# Designing a minibinder against a DUF1027 protein

Our target is a DUF1027 domain-containing protein from Mycoplasmatota: MIIETQFGNFTLIDQTKDAFDIVKFQERYVPETFDKYDYIVGDVASDLLRIKGFFDNTKEKRNLKTIPDYINETCNFACGYFILKRIK

We start from this 89-residue minibinder: DEEEEEEEEEEDVDEKQVKELKNEVREILKESPGFKSLEILEKLVEKLKRFYKKAKSKKTRKILKKLLEKAKFYIKIWKALAKDEEEED

Computed backbone of the complex, before any changes:
């Protein structure tokens, strides 16, 4: 599913519990922080959204291979999450 | 007779095999998964399914189910991410 935002277009790769809310995502998005990442992962607990960027390049420390660990470490209850991949 | 409710979880048919499986999952997930790791993890899921079908203890079945769910989650995420890259063949 393609997500069109004021900060670019993304593919919604996965989500749970309808966690993705385009309004909240755009409120949390900071171009200087997130424009460099190829993936953005969000988690929602108690209506509080956190987002974190990940690189496609596996030589970077925070890369796509670490996304599952991030979700497992941060989604410590019935929290929802989503994964976006930037469309270039 | 000093065995508590927690100790009853120890009477599983093959506790050693469950511990080994737990370690196998832990080790593969620690090594930054890639395509090779994904293949190994998929084979481990099949092994976990077989042990789950054989397990009699509720505690052992819960442990194996948690390991299965964790491994399947990693596979799901990795396949979703990898599919996007492999489609440019």
């Amino acid at each position: 599913m393609i997500i069109e935002t004021q900060f670019g277009n993304f593919t919604l790769i996965d989500q749970t519990k309808d966690a993705f809310d385009i309004v909240k995502f755009q409120e949390r998005y900071v171009p200087e922080t997130f424009d460099k990442y190829d993936y953005i992962v969000g988690d929602v607990a108690s209506d509080l959204l956190r987002i974190k960027g990940f690189f496609d390049n596996t030589k970077e420390k925070r890369n796509l291979k670490t996304i599952p660990d991030y979700i497992n470490e941060t989604c410590n209850f019935a929290c929802g999450y989503f994964i976006l991949k930037r469309i270039k | 007779d000093e065995e508590e409710e927690e100790e009853e979880e120890e009477e599983d048919v093959d506790e050693k095999q469950v511990k080994e499986l737990k370690n196998e999952v832990r080790e593969i997930l620690k090594e930054s998964p890639g395509f090779k790791s994904l293949e190994i993890l998929e084979k481990l899921v099949e092994k976990l399914k077989r042990f789950y079908k054989k397990a009699k203890s509720k505690k052992t079945r819960k442990i194996l189910k948690k390991l299965l769910e964790k491994a399947k989650f990693y596979i799901k995420i990795w396949k979703a991410l990898a599919k996007d890259e492999e489609e440019e063949d």

Every structure and outcome here is a computer prediction, unconfirmed by experiment.

## 1. Y74F, L81P

We begin in the binder's third helix with Y74F and L81P, and predicted affinity is lower. Neither this mutant nor its parent, the starting design, docks reliably, so contacts cannot tell us why, although proline generally disrupts helices.

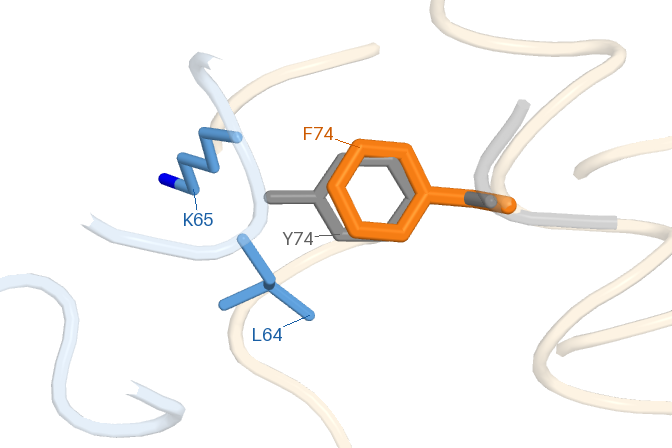
Y74F near target Leu64 and Lys65, with the parent laid onto the mutant's pose; old side chains are gray, new ones orange and target residues blue. Only one of the repeated predictions is pictured each time, with dashes for its possible hydrogen bonds; the text goes by what most predictions agree on, which may be fewer bonds.

## 2. S32P, W78Y

Next, S32P in a loop and W78Y in helix 3 leave computed binding about the same. The binder still has no convincing placement, and we keep the starting design.

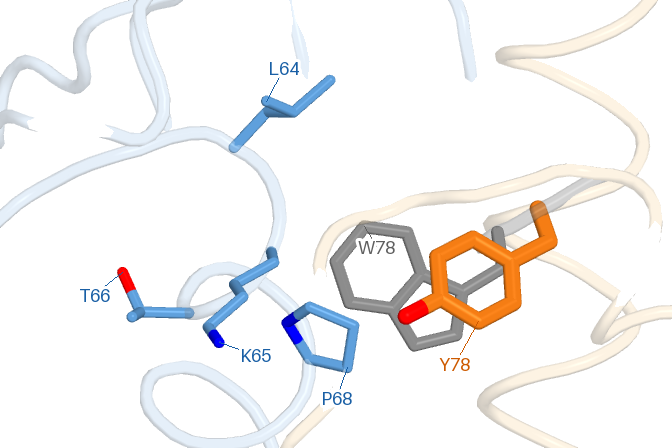
W78Y beside target Leu64, Lys65, Thr66 and Pro68.

## 3. I77Y, A80S, L81F

With I77Y, A80S and L81F, all in helix 3, the mutant is predicted to bind worse. It adds two aromatic rings and a small polar group, but offers no trustworthy contacts to interpret.

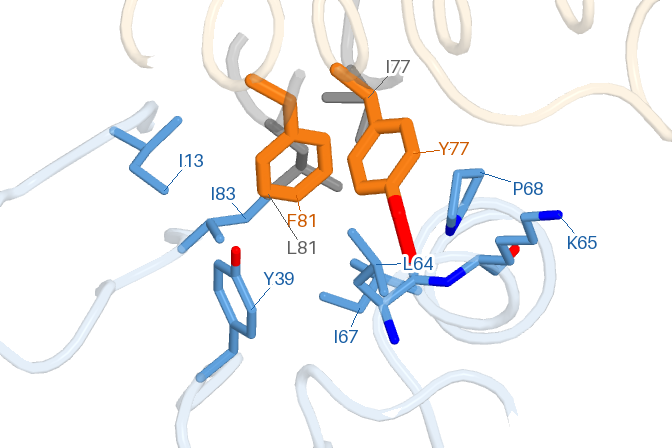
I77Y and L81F among target residues including Ile13, Tyr39, Pro68 and Ile83.

## 4. F73L, K76R

Now take F73L and K76R: computed binding goes up, and helix 3 finds a definite position. Binder Leu73 nestles against target Ile71, Asn72 and Tyr81. Binder Arg76 forms a salt bridge with target Asp14 and hydrogen bonds to Tyr81 and the Gln15 backbone.

Leucine may fit where a rigid ring does not, and arginine's broad charged tip can serve several partners at once. We cannot divide the credit, and both mutations enter our new parent.

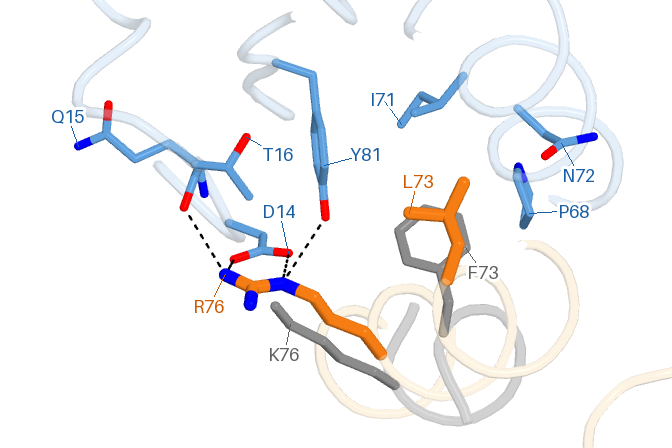
F73L and K76R with target residues including Asp14, Gln15, Ile71, Asn72 and Tyr81.

## 5. K19Y, K22R, P33L, L81F

The combination of K19Y, K22R, P33L and L81F is computed to be favorable and becomes the parent. Binder Leu81 reaches only target Tyr39, whereas Phe81 also covers Ile13 and Ile83, and binder Ala80 now meets target Ile13. Meanwhile, binder loop positions 32 and 33 let go of target Lys65, and the two helix 1 mutations make no lasting contact. A larger ring filling a hydrophobic patch is a plausible explanation, though it is not tested alone.

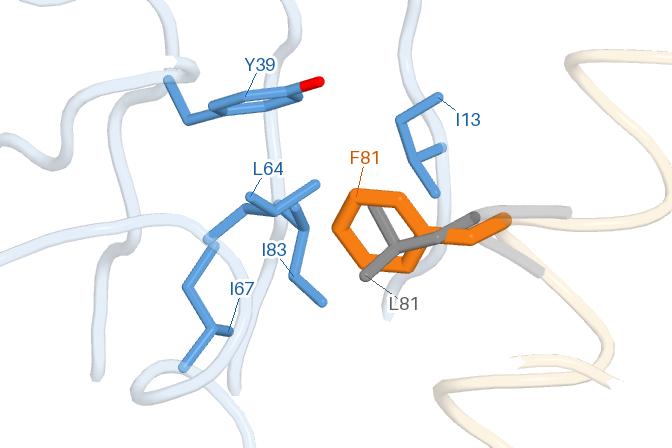
L81F with target Ile13, Tyr39, Leu64, Ile67 and Ile83.

## 6. L73F, R76Y, I77L, F81R

What about L73F, R76Y, I77L and F81R? Predicted affinity is far lower, and reliable docking disappears. Tyrosine cannot replace the salt bridge to target Asp14, and arginine brings charge to the hydrophobic patch. The other two mutations reshape side chains that lie against target Ile71. Any of these could contribute.

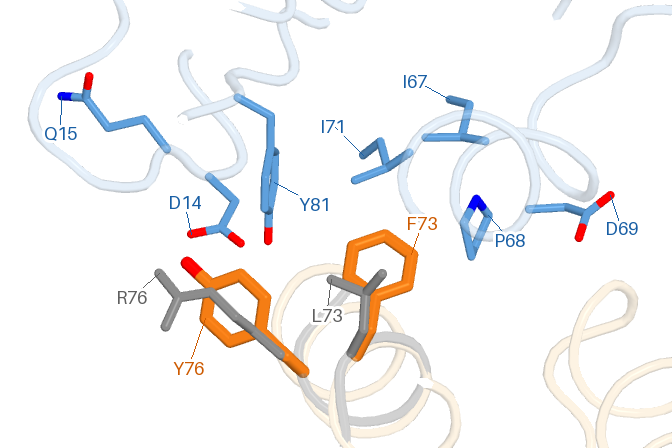
L73F and R76Y laid onto the parent's pose, near target Asp14, Gln15, Ile71 and Tyr81.

## 7. K70A, Y74F

With K70A and Y74F in helix 3, computed binding goes down. Binder Lys70 rests on target Asn72, which alanine hardly reaches. Binder Phe74 stays against target Pro68 and Asp69 but lacks the tyrosine's hydrogen bonds to Asp69. Either loss might matter.

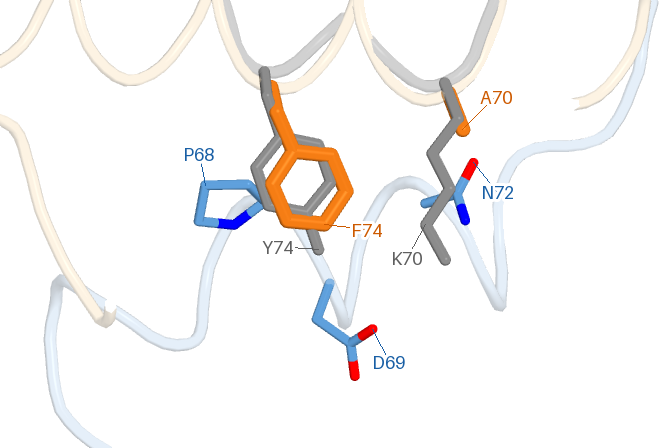
Y74F and K70A beside target Pro68, Asp69 and Asn72.

## 8. R76L, D84W

The R76L and D84W mutant is predicted to bind far worse and has no dependable placement. In the parent, Arg76 pairs with target Asp14, while Asp84, farther along helix 3, pairs with target Lys85 and touches Ile13. Neither replacement can form a salt bridge, which probably explains the drop.

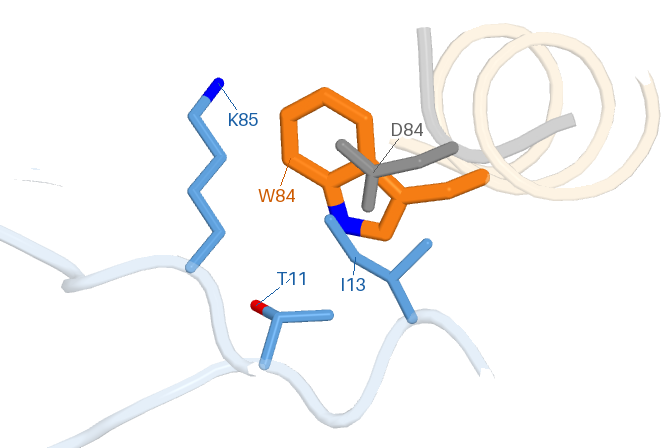
D84W near target Thr11, Ile13 and Lys85.

## 9. D1S, E31N, Y74F

Here we have D1S, E31N and Y74F, and predicted affinity is higher, so all three carry forward. Binder positions 1 and 31 have no persistent target contact before or after. Binder Phe74 again keeps its packing and loses the hydrogen bonds, but this time binder Lys70 is present and gains a salt bridge to target Asp69. Compare mutant 7: the hydroxyl seems dispensable when lysine can take over its partner, although the other mutations may contribute.

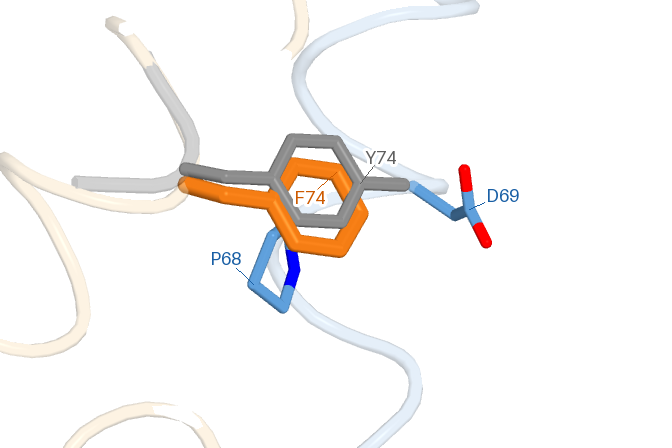
Y74F against target Pro68 and Asp69.

## 10. S32K, L33F, R76E

S32K, L33F and R76E are computed to be strongly unfavorable, and docking becomes uncertain. The parent's loop lies by target Lys65, where another lysine may be repelled. Glutamate at binder position 76 would also face target Asp14, likely turning attraction into repulsion.

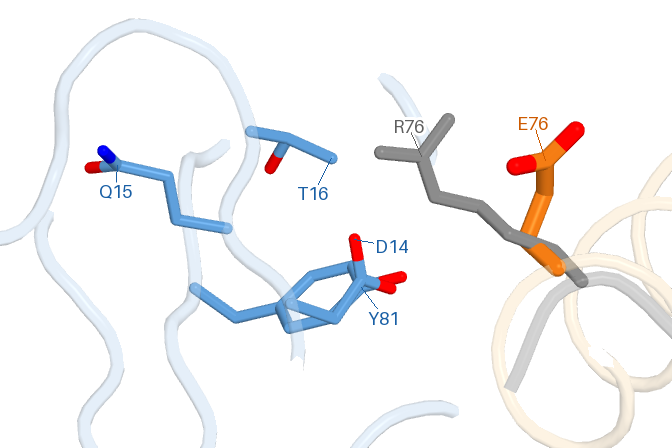
R76E with target Asp14, Gln15, Thr16 and Tyr81.

## 11. S32G, L73I, I77V, A80Y

Computed binding goes down sharply with S32G, L73I, I77V and A80Y, leaving no clear binding mode. The parent's Ala80 sits against target Ile13 and Asp14, perhaps with no room for tyrosine. Valine shortens binder Ile77, which contacts target Pro68, Ile71 and Ile83, and altered branching at binder position 73 may loosen the fit further.

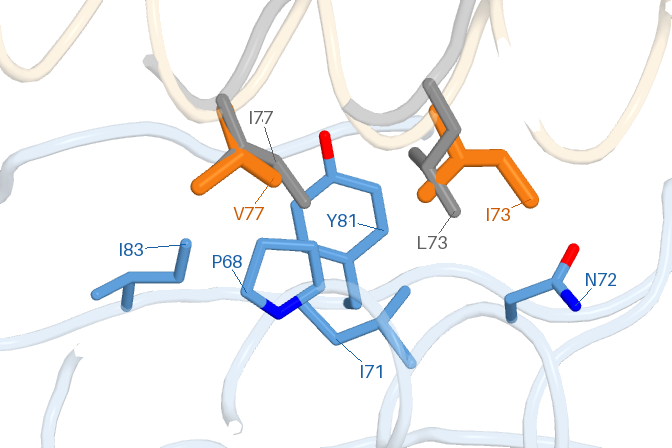
L73I and I77V laid onto the parent's pose, with target Pro68, Ile71, Asn72, Tyr81 and Ile83.

## 12. K70D, L73V, F74L

For K70D, L73V and F74L, predicted affinity is much lower and the placement is unreliable. An acid replaces the lysine that pairs with target Asp69, while smaller side chains replace those covering target Ile71 and Pro68. Both charge matching and packing probably suffer.

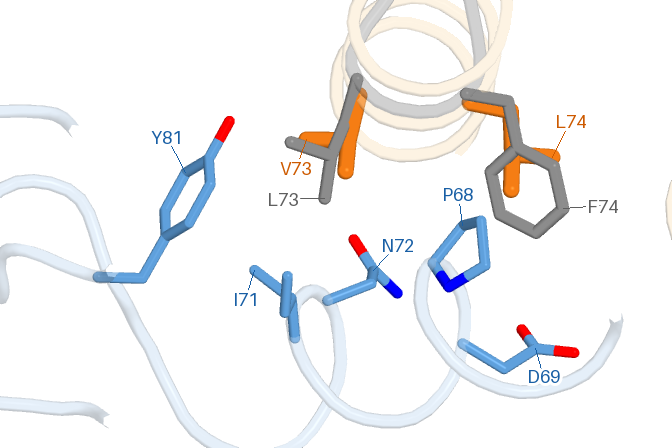
L73V and F74L laid onto the parent's pose, near target Pro68, Asp69, Ile71 and Tyr81.

## 13. K30I, S32R

We move to helix 1 and the following loop with K30I and S32R, and the mutant is predicted to bind worse. Both original residues graze target Lys65. Afterward, binder Ile30 just brushes target Asp69, binder Arg32 has no steady partner, and binder Trp78 loses its contact with target Lys65. Perhaps the arginine pushes that lysine away.

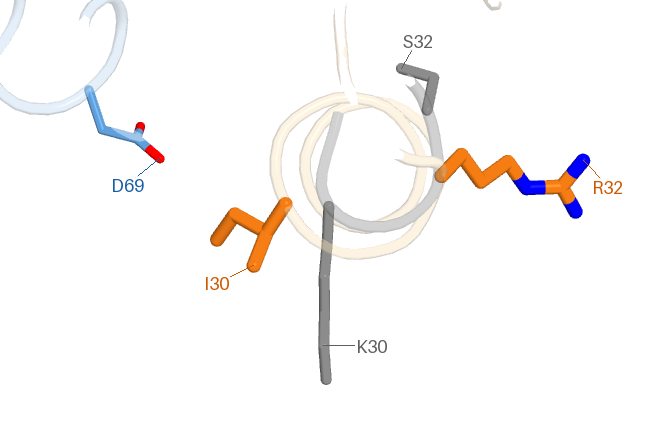
S32R and K30I with target Asp69.

## 14. L33D, K70T, F74L

Together, L33D, K70T and F74L are computed to be highly unfavorable. Without a credible complex, we reason from the parent: the mutations remove a leucine lying on target Lys65, the charged partner of target Asp69 and the ring over target Pro68. These losses may add up.

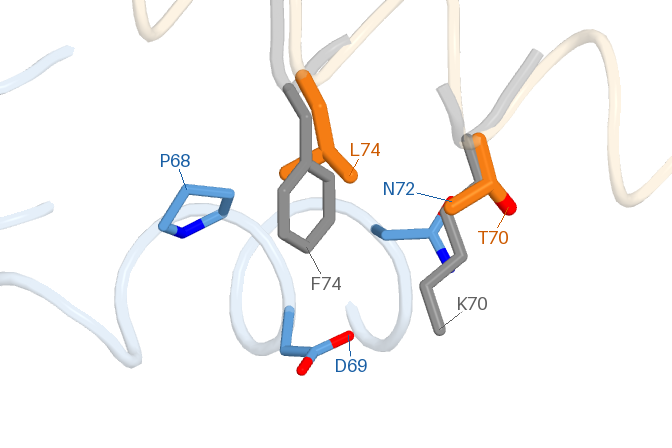
F74L and K70T laid onto the parent's pose, beside target Pro68, Asp69 and Asn72.

## 15. I77P, D84K

With I77P and D84K, computed binding goes down steeply and the binder no longer settles in place. Proline likely distorts helix 3 just where Ile77 meets the target's hydrophobic surface, and lysine would put like charges together at target Lys85.

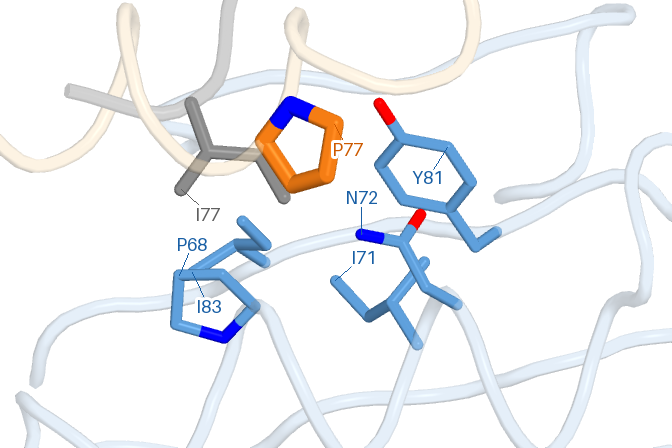
I77P among target Pro68, Ile71, Asn72, Tyr81 and Ile83.

## 16. F35L, W78D

F35L in helix 2 and W78D in helix 3 give lower predicted affinity. Binder position 35 makes no stable target contact either way. Binder Trp78, however, lies across target Lys65 and Pro68, and the short, charged aspartate engages neither. That lost packing is the likelier cause.

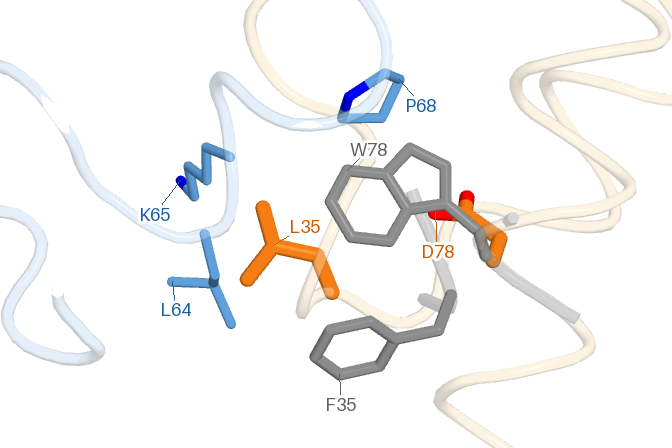
W78D and F35L with target Leu64, Lys65 and Pro68.

## 17. N31M, K70L

Now consider N31M and K70L: this mutant is predicted to bind much worse. Binder Leu70 preserves the contact with target Asn72 but cannot form the salt bridge to Asp69. Binder Met31 grazes target Lys65 and binder Phe81 picks up target Ile67, without making up the difference. This suggests that the lysine's charge matters.

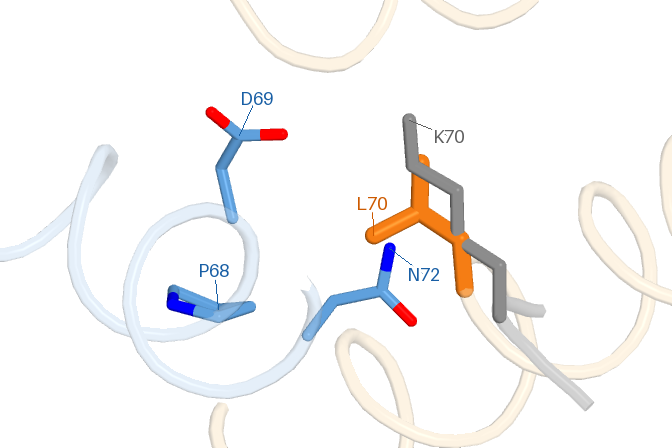
K70L beside target Pro68, Asp69 and Asn72.

## 18. K70R, L73S, F74N, R76K

With K70R, L73S, F74N and R76K, predicted affinity is far lower, although the binder still docks. Its Arg70 keeps the bridge to target Asp69, but Ser73 only skims target Asn72, and Asn74 retains just target Pro68. Binder Lys76 trades the arginine's polar network for glancing contacts, so positive charge alone appears insufficient there. Elsewhere, binder Ile77 gains target Tyr81, while binder Asp84 loses its bridge to target Lys85.

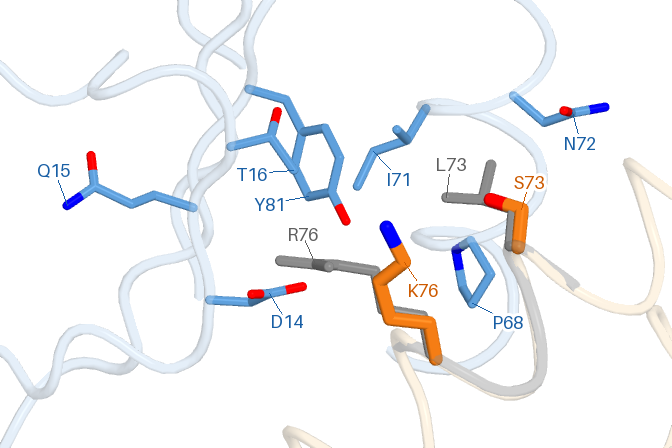
L73S and R76K with target residues including Asp14, Gln15, Ile71, Asn72 and Tyr81.

## 19. K65A, E69Y

K65A and E69Y, both in helix 3, make computed binding go up, and we keep them. Binder position 65 has no steady target contact in either form. Binder Glu69 lightly touches target Phe77, whereas the tyrosine brushes target Asn72, Cys75 and Asn76. Such faint contacts do not really explain the gain.

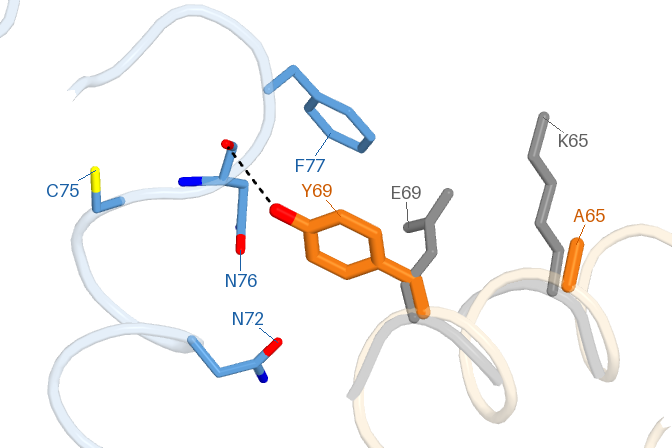
E69Y and K65A with target Asn72, Cys75, Asn76 and Phe77.

## What this target wants

Mutant 19 is our best design and is predicted to bind far better than the start. It carries the mutations from mutants 4, 5, 9 and 19: SEEEEEEEEEEDVDEKQVYELRNEVREILKNSLGFKSLEILEKLVEKLKRFYKKAKSKKTRKILAKLLYKAKLFIRIWKAFAKDEEEED

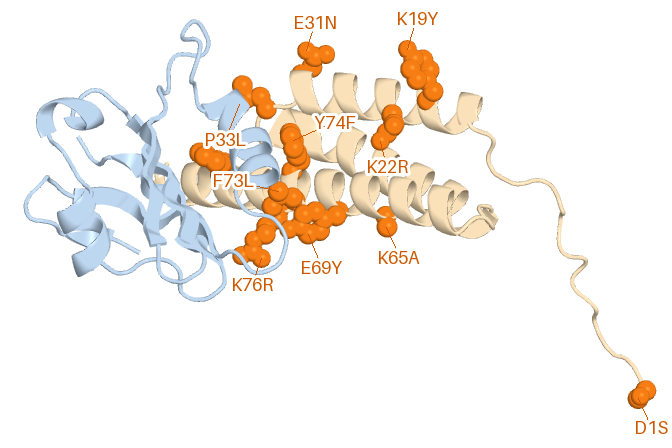
The final complex, with the target pale blue, the binder pale orange and side chains that differ from the start as orange spheres.

The predictions favor an interface carried by binder helix 3, with a hydrophobic center. Leu73 and Ile77 fit around target Ile71, aromatic Phe74 and Trp78 lie on target Pro68, and small Ala80 sits by target Ile13. Phe81 spans target Ile13, Tyr39 and Ile83. From the loop, binder Leu33 adds packing against target Leu64 and Lys65.

Around that center, they favor matched charges: arginine at binder position 76 for target Asp14, Gln15 and Tyr81, lysine at 70 for target Asp69, and aspartate at 84 for target Lys85. Binder Glu88 also pairs with that lysine, though it is never varied.

Because the mutations come in groups, these preferences remain inferences. Still, the predictions argue against removing or reversing those charges, shrinking the central side chains or making them polar, crowding position 80, and putting proline in helix 3.